# A minibinder against a Pseudomonas DUF1090 protein

One glutamate on the target, a DUF1090 domain-containing protein from an unclassified Pseudomonas, forms salt bridges with three arginines of the starting 63-residue minibinder. It lies in a largely helical site rich in acidic side chains. All structures and binding effects here are computed, not measured, and may be mistaken.

Target sequence: MIRQLSLLALLVASTAFSFADSGVSGCAAKRQTLQEKIEIARQHHNPDQVAGLQQALAQVEAHCHDGALQAERQAEIDEARQEIEQREMDLRDALSKGDPDKIAKRQAKLAEARAELEQAEAELAR

Starting binder: QPSKEAQEREAKIMKILIYVAKNAKKMSGAEMLKILRALSALSENVPIRKPIRALKRRARKKD

Modelled complex:
């Protein structure tokens, strides 16, 4: 059941691999460009143009999320690093006690935490 | 300007997330994390990514 849903999710992900478009100027750049155009329109006393540009800015704020996405990705990285630090402490504790089953479990948990960090860093770099 | 396809994709991600949350007691933390990492890779929508991260924290607490 879960494998079938994962296969469907992979097909959707392949259509989303046009991430180069998400790197085009970004949301902050779009907001700044519109804000500059609004200021120019105000200096030229064009109230209808100001209103139209303000509406365009509202659309960017409503639909453009890469600034918030980058902050969330950074939070994911920070959390993954904290998890690794904790899992390293757990492994050291298991090693001091010499329990082979606990050592193996802590090694697996540390490997999972490192994989989480690798994914989070790869997503931020995109 | 979310497309119909993007809205349907995010709805499917939410259904899978709800399934994981409802079945967490029957799943290992490792199984949950594998699915949640796949969902993270598919969604750029912050409202969906935050619940995914919360469930990852729950999954890590399972031994």
């Amino acid at each position: 059941m879960i494998r079938q849903l994962s296969l469907l999710a992979l097909l959707v992900a392949s259509t989303a691999f046009s991430f180069a478009d998400s790197g085009v100027s970004g949301c902050a750049a779009k907001r700044q460009t519109l804000q500059e155009k609004i200021e120019i329109a105000r200096q030229h006393h064009n109230p209808d143009q100001v209103a139209g540009l303000q509406q365009a800015l509202a659309q960017v704020e409503a639909h453009c999320h890469d600034g918030a996405l980058q902050a969330e990705r950074q939070a994911e990285i920070d959390e993954a690093r904290q998890e690794i630090e904790q899992r390293e402490m757990d492994l050291r504790d298991a090693l001091s006690k010499g329990d082979p089953d606990k050592i193996a479990k802590r090694q697996a948990k540390l490997a999972e935490a490192r994989a989480e960090l690798e994914q989070a860093e790869a997503e931020l770099a995109r | 300007q979310p497309s119909k396809e993007a809205q349907e994709r995010e709805a499917k991600i939410m259904k899978i997330l709800i399934y994981v949350a409802k079945n967490a007691k029957k799943m290992s933390g490792a199984e949950m994390l594998k699915i949640l990492r796949a969902l993270s890779a598919l969604s750029e929508n912050v409202p969906i990514r935050k619940p995914i991260r919360a469930l990852k924290r729950r999954a890590r607490k399972k031994d």

That glutamate is the target's Glu79, and its partners are Arg53, Arg57 and Arg60 on binder helix 3. Every change is to the binder, and each candidate is built on and compared with the running best, initially the starting design.

## The margins of the interface

Candidate 1 has alanine in place of Lys15 on helix 1 and glutamate in place of Leu42 on helix 2. Neither original residue touches the target consistently. The pair is predicted to diminish binding sharply. No reliable complex emerges; a charge at position 42 might disturb the binder's fold, but the two changes cannot be separated.

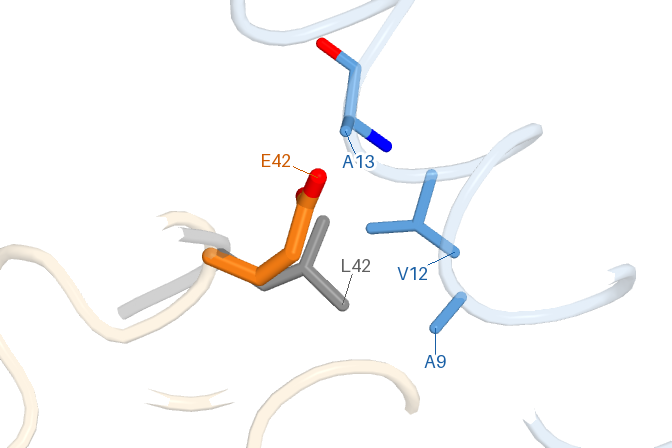
Glutamate (orange) in place of Leu42 (gray), overlaid on the earlier pose, with target Ala9, Val12 and Ala13 (blue). Throughout, dashed lines are the polar contacts of just the one model drawn; some don't hold up in repeat predictions, and the text doesn't count them.

Candidate 2 puts alanine in place of Pro2, a loop residue that grazes target His63, and isoleucine in place of Leu42, which has no regular partner. It is far inferior by the score. The binder's placement becomes uncertain, which the contacts do not explain.

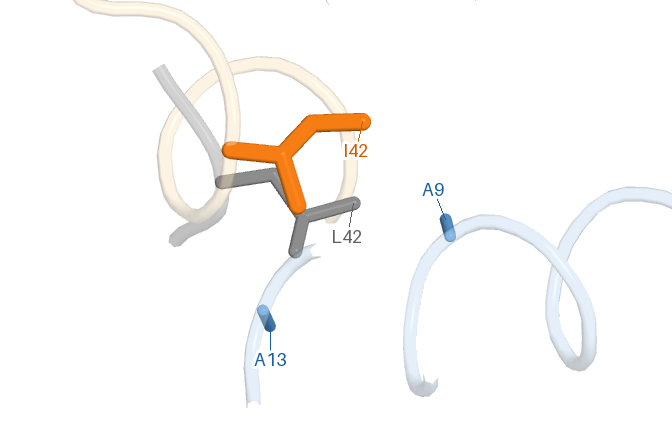
Isoleucine in place of Leu42, overlaid on the earlier pose, with target Ala9 and Ala13.

Candidate 3 has valine in place of Ala30, which brushes target Glu112 from helix 2. The predicted effect is strongly negative. The binder has no dependable position, perhaps because branched valine needs more room and suits a helix less well.

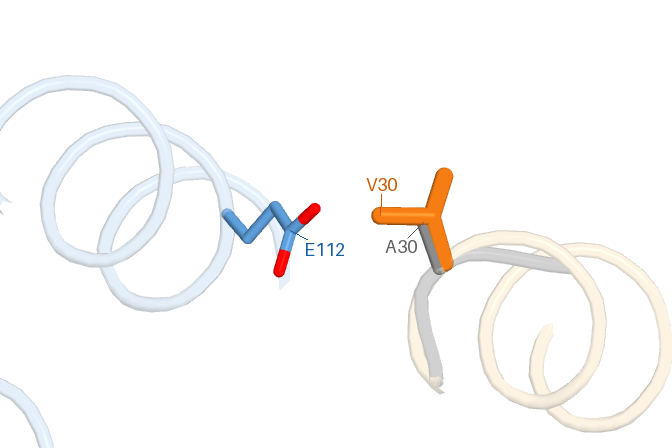
Valine in place of Ala30, overlaid on the earlier pose, with target Glu112.

Candidate 4 carries glutamate in place of Pro47 and leucine in place of Arg58, helix 3 residues without lasting target contacts. It is predicted to boost binding greatly and becomes the running best. Neither new side chain engages the target, although binder Leu33 now rests against target Glu112 and binder Lys62 loses a backbone hydrogen bond to target Lys109. Removing proline may steady the helix, but neither change can be credited alone.

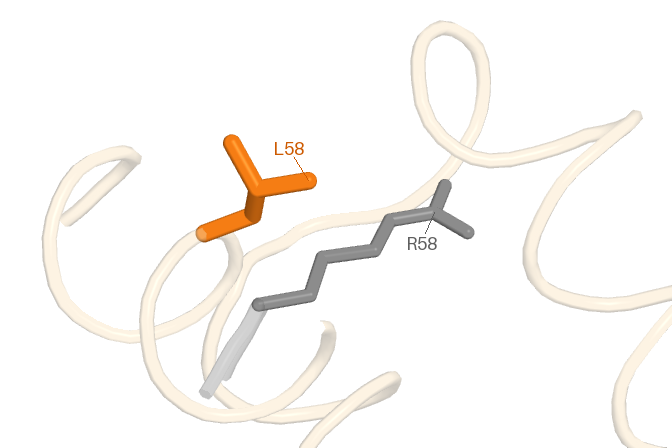
Leucine in place of Arg58, with no target residue near enough to draw.

Candidate 5 puts glutamate in place of Lys15, which has no steady partner on the target. It is superior by the score, and the change is carried forward. Glutamate also stays out of the interface, so the contacts leave the gain unexplained.

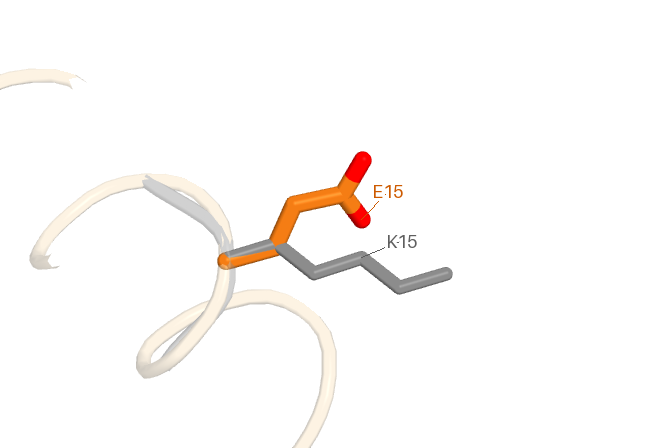
Glutamate in place of Lys15, with no target residue near enough to draw.

## Helix 3 and the patch around target Glu72 and Glu76

Candidate 6 combines alanine in place of Leu39, outside the interface on helix 2, with tyrosine in place of Arg49 on helix 3. This arginine forms salt bridges with target Glu76 and Glu123, while sitting near the like charge of target Arg73. The predicted effect is strongly negative. Tyrosine lies against target Leu69, Glu72, Arg73 and Glu76 and hydrogen-bonds to Arg73, which may be poor compensation for the lost bridges.

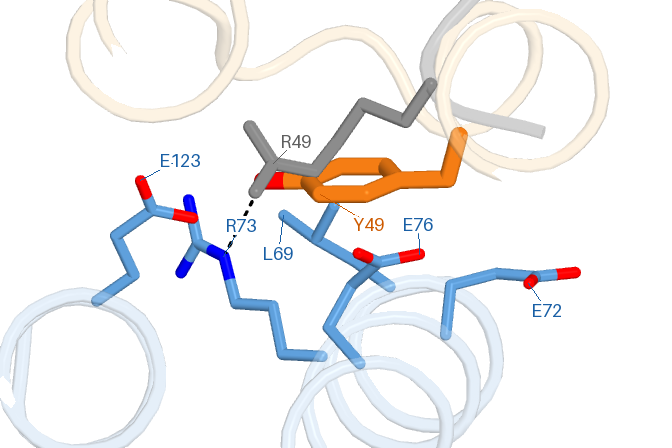
Tyrosine in place of Arg49, with target Leu69, Glu72, Arg73, Glu76 and Glu123.

Candidate 7 has glutamine in place of Leu42, which lacks a steady contact, and tyrosine in place of the bridging Arg49. By the score it is far inferior. Tyrosine makes the same contacts, glutamine grazes target Arg126, and the binder shifts. Binder Arg53 trades its bridge to target Glu79 for one to Glu76, suggesting a wider disturbance of the charge pairs.

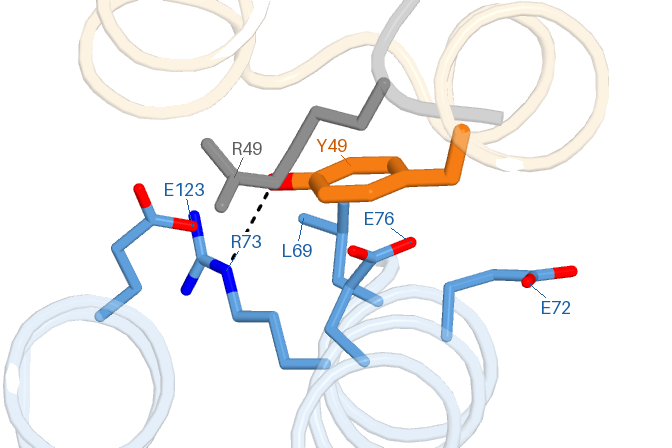
Tyrosine in place of Arg49 in candidate 7, with target Arg73, Glu76 and Glu123.

Candidate 8 pairs tryptophan in place of Tyr19, outside the interface on helix 1, with tyrosine in place of the glutamate-paired Arg49. It is predicted to diminish binding greatly. The binder moves, and its helix 2 gains hydrogen bonds to target Glu123 and Arg126. These apparently cannot replace the Arg49 bridges and the one from binder Arg53 to target Glu79.

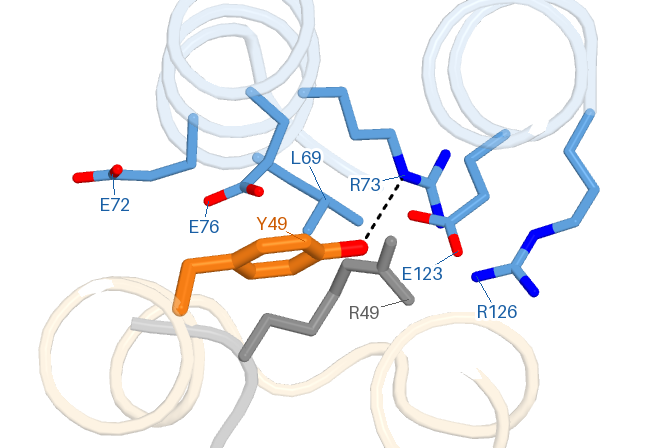
Tyrosine in place of Arg49 in candidate 8, with target Arg73, Glu76, Glu123 and Arg126.

Candidate 9 has glutamate in place of Lys22, another helix 1 residue with no regular partner, and tyrosine in place of the bridging Arg49. The predicted effect is negative. Tyrosine packs as before, without the hydrogen bond, and binder Arg60 loses its bridge to target Glu83. Lost charge pairs are a plausible cause, though the contacts do not explain why this drop is milder.

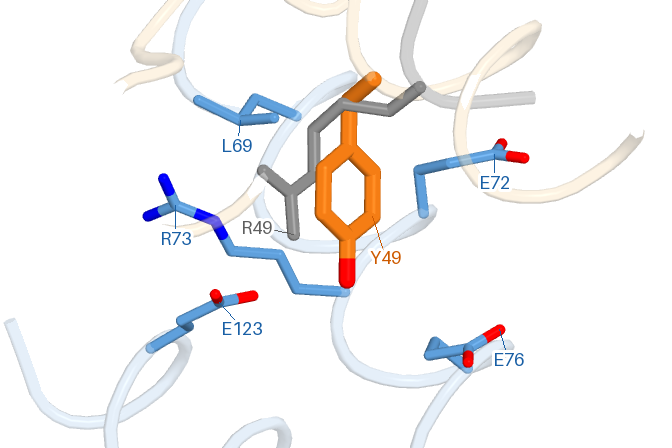
Tyrosine in place of Arg49 in candidate 9, with target Leu69, Glu72, Arg73 and Glu76.

Candidate 10 puts lysine in place of Ser3, a loop residue without steady contacts, and arginine in place of Lys50, which leans on target Glu72 from helix 3. It is inferior by the score. The new arginine adds a salt bridge to Glu72, and binder Glu44 gains one to target Arg73. The pose also shifts, but these contacts give no clear reason for the decline.

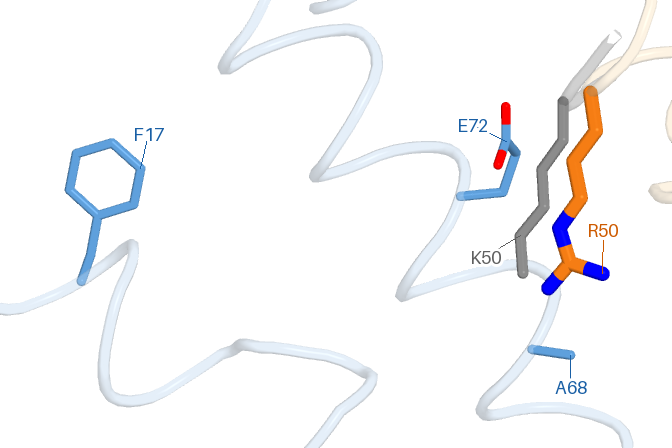
Arginine in place of Lys50, with target Phe17, Ala68 and Glu72.

Candidate 11 carries leucine in place of Arg53 and phenylalanine in place of Asp63. Arg53 bridges target Glu72 and Glu79 and lies along Ala75 and Glu76, while the terminal Asp63 makes a backbone hydrogen bond to target Lys109. The changes are predicted to diminish binding steeply. In a shifted pose, leucine touches only Glu79, and phenylalanine meets target Lys109 and Glu112. Losing a positive charge between glutamates probably contributes.

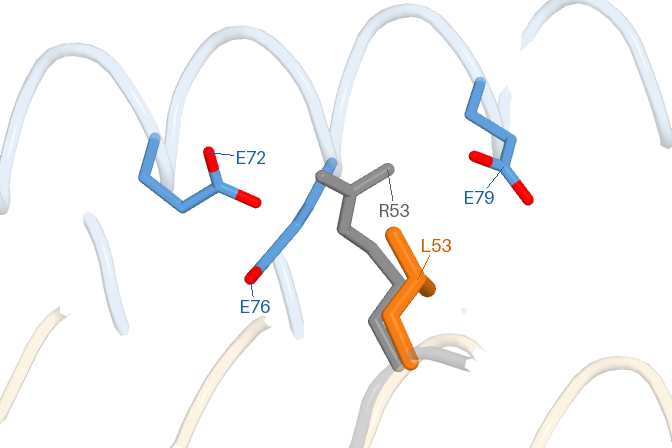
Leucine in place of Arg53, with target Glu72, Glu76 and Glu79.

Candidate 12 has only tyrosine in place of Arg49, the partner of target Glu76 and Glu123. It is far inferior by the score. The ring again packs broadly and hydrogen-bonds to target Arg73, while the Arg49 bridges vanish, as does that from binder Arg53 to target Glu79. This change alone suffices for a large loss, suggesting that charge matters more here than packing.

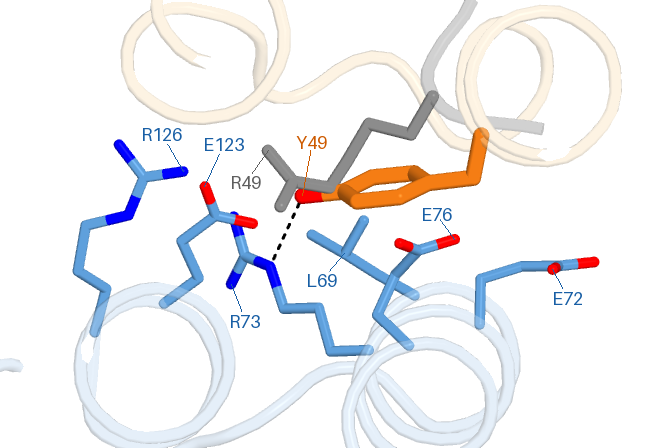
Tyrosine in place of Arg49 in candidate 12, with target Arg73, Glu76, Glu123 and Arg126.

Candidate 13 has methionine in place of Gln1, which brushes target His63, and methionine in place of the bridging Arg49. The predicted effect is heavily negative. The binder shifts, with Met1 making no lasting contact and Met49 resting on target Leu69, Glu72 and Arg73. Methionine is flexible but, like tyrosine, uncharged, which may be their shared drawback.

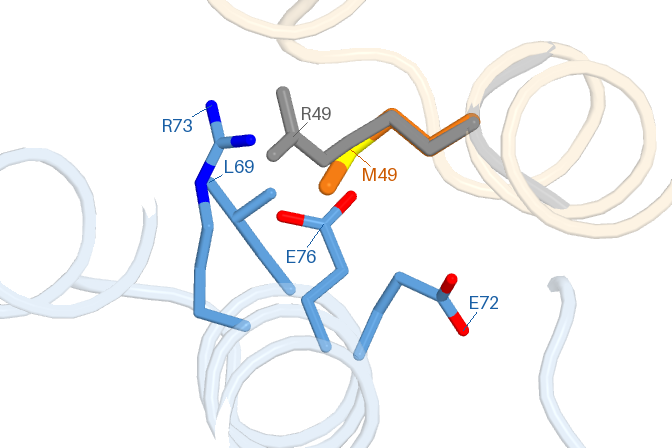
Methionine in place of Arg49, with target Leu69, Glu72, Arg73 and Glu76.

Candidate 14 puts leucine in place of Ala21, outside the interface on helix 1, and aspartate in place of Glu44, a loop residue that skims target Leu69 and Arg73. The predicted effect is roughly neutral, and neither change is kept. In an altered pose, aspartate touches Leu69 and bridges target Arg73 and Arg126. Such peripheral bridges may barely repay the cost of shedding water.

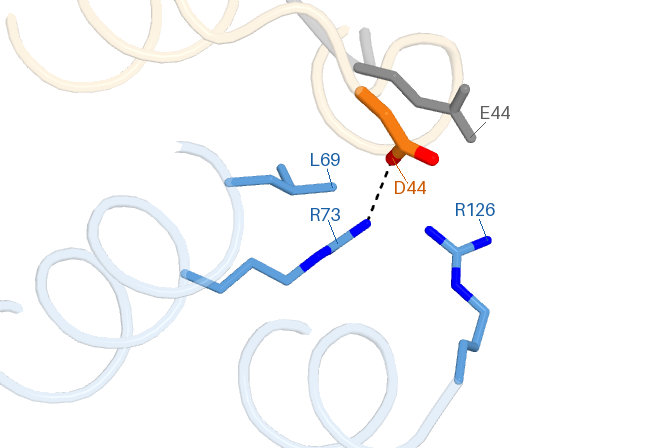
Aspartate in place of Glu44, with target Leu69, Arg73 and Arg126.

Candidate 15 has isoleucine in place of Arg53, which links target Glu72 and Glu79. This is predicted to diminish binding severely. The binder cannot be placed with confidence; as with leucine, a short hydrophobic side chain seems ill suited to these acidic neighbours.

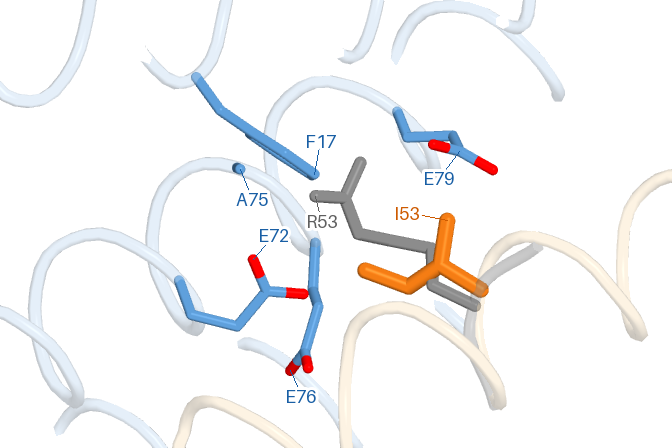
Isoleucine in place of Arg53, overlaid on the earlier pose, with target Glu72, Ala75, Glu76 and Glu79.

## The surface around target Glu116 and Glu79

Candidate 16 has tryptophan in place of Arg37 and isoleucine in place of Ala41, both on helix 2. Arg37 bridges target Glu112 and Glu116 and hydrogen-bonds to Gln119 and the Ala115 backbone; Ala41 grazes target Gln119, Glu123 and Arg126. The result is far inferior by the score. The binder moves, tryptophan only packs against Gln119, and isoleucine makes glancing contact. Loss of the arginine's polar network is a likely cause, though added bulk at position 41 may contribute.

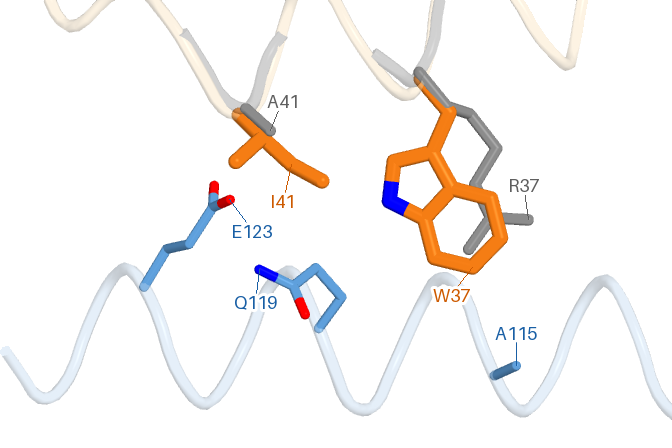
Tryptophan in place of Arg37 and isoleucine in place of Ala41, with target Ala115, Gln119 and Glu123.

Candidate 17 puts glutamate in place of Arg60, which pairs with target Glu79 and Glu83. The predicted effect is strongly negative. No trustworthy pose remains, probably because the reversed charge repels both former partners.

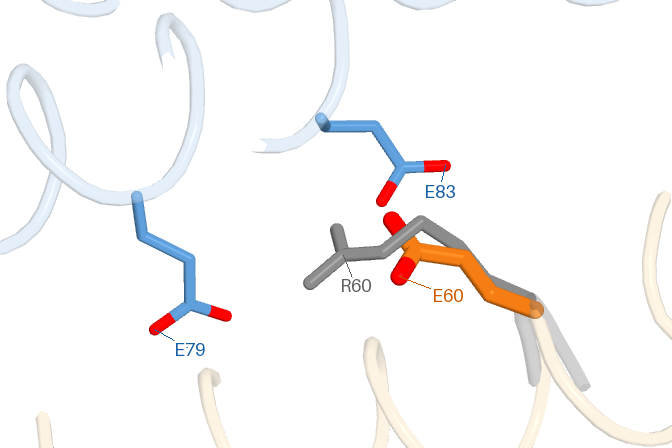
Glutamate in place of Arg60, overlaid on the earlier pose, with target Glu79 and Glu83.

Candidate 18 has tyrosine in place of Lys56, a helix 3 residue that lies against target Glu116 and forms a salt bridge with it. The change is predicted to diminish binding greatly. Tyrosine scarcely reaches Glu116, the pose shifts, and binder Arg60 loses its bridge to target Glu79. The lysine may therefore help hold helix 3 in position.

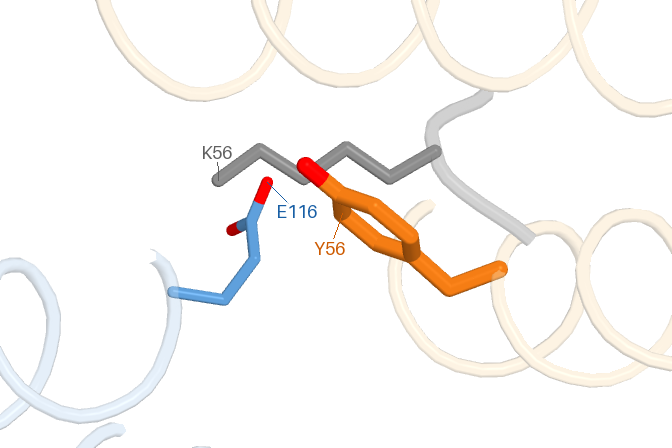
Tyrosine in place of Lys56, with target Glu116.

Candidate 19 has tyrosine in place of Arg57, which both packs and pairs with target Glu79. It is inferior by the score. The binder moves and the ring only skims Glu79. The loss may be smaller than at Arg53 or Arg60 because each of those spans two glutamates.

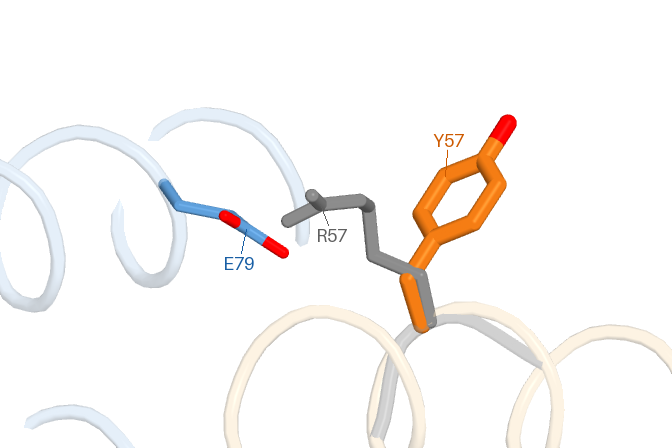
Tyrosine in place of Arg57, with target Glu79.

## The whole interface

The overall best is candidate 5, far superior to the start by the score and with a confidently modelled interface. It carries glutamate in place of Lys15, glutamate in place of Pro47 and leucine in place of Arg58.

Final binder: QPSKEAQEREAKIMEILIYVAKNAKKMSGAEMLKILRALSALSENVEIRKPIRALKRLARKKD

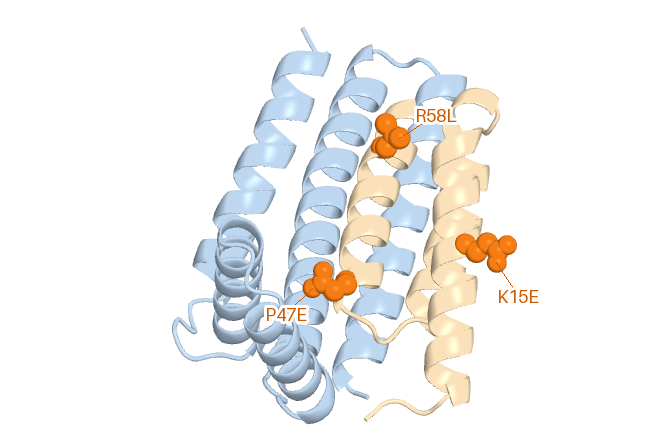
The final complex, with the target pale blue, the binder pale orange and side chains that differ from the start as orange spheres.

The predictions favor long, positively charged side chains facing this target's glutamates. On binder helix 3, Arg49 pairs with target Glu76 and Glu123, Arg53 with Glu72 and Glu79, Lys56 with Glu116, Arg57 with Glu79, and Arg60 with Glu79 and Glu83. Binder Arg37 reaches target Glu112 and Glu116 from helix 2, while binder Val46 supplies a small hydrophobic contact with target Ala68 and Leu69.

They disfavor trading those basic residues for aromatic, aliphatic or acidic ones, even when packing increases, and extra salt bridges do not guarantee improvement. The predicted gains come from positions without steady target contacts, but such positions are not freely changeable: every candidate altering binder Ala30 or Leu42 is far inferior by the score.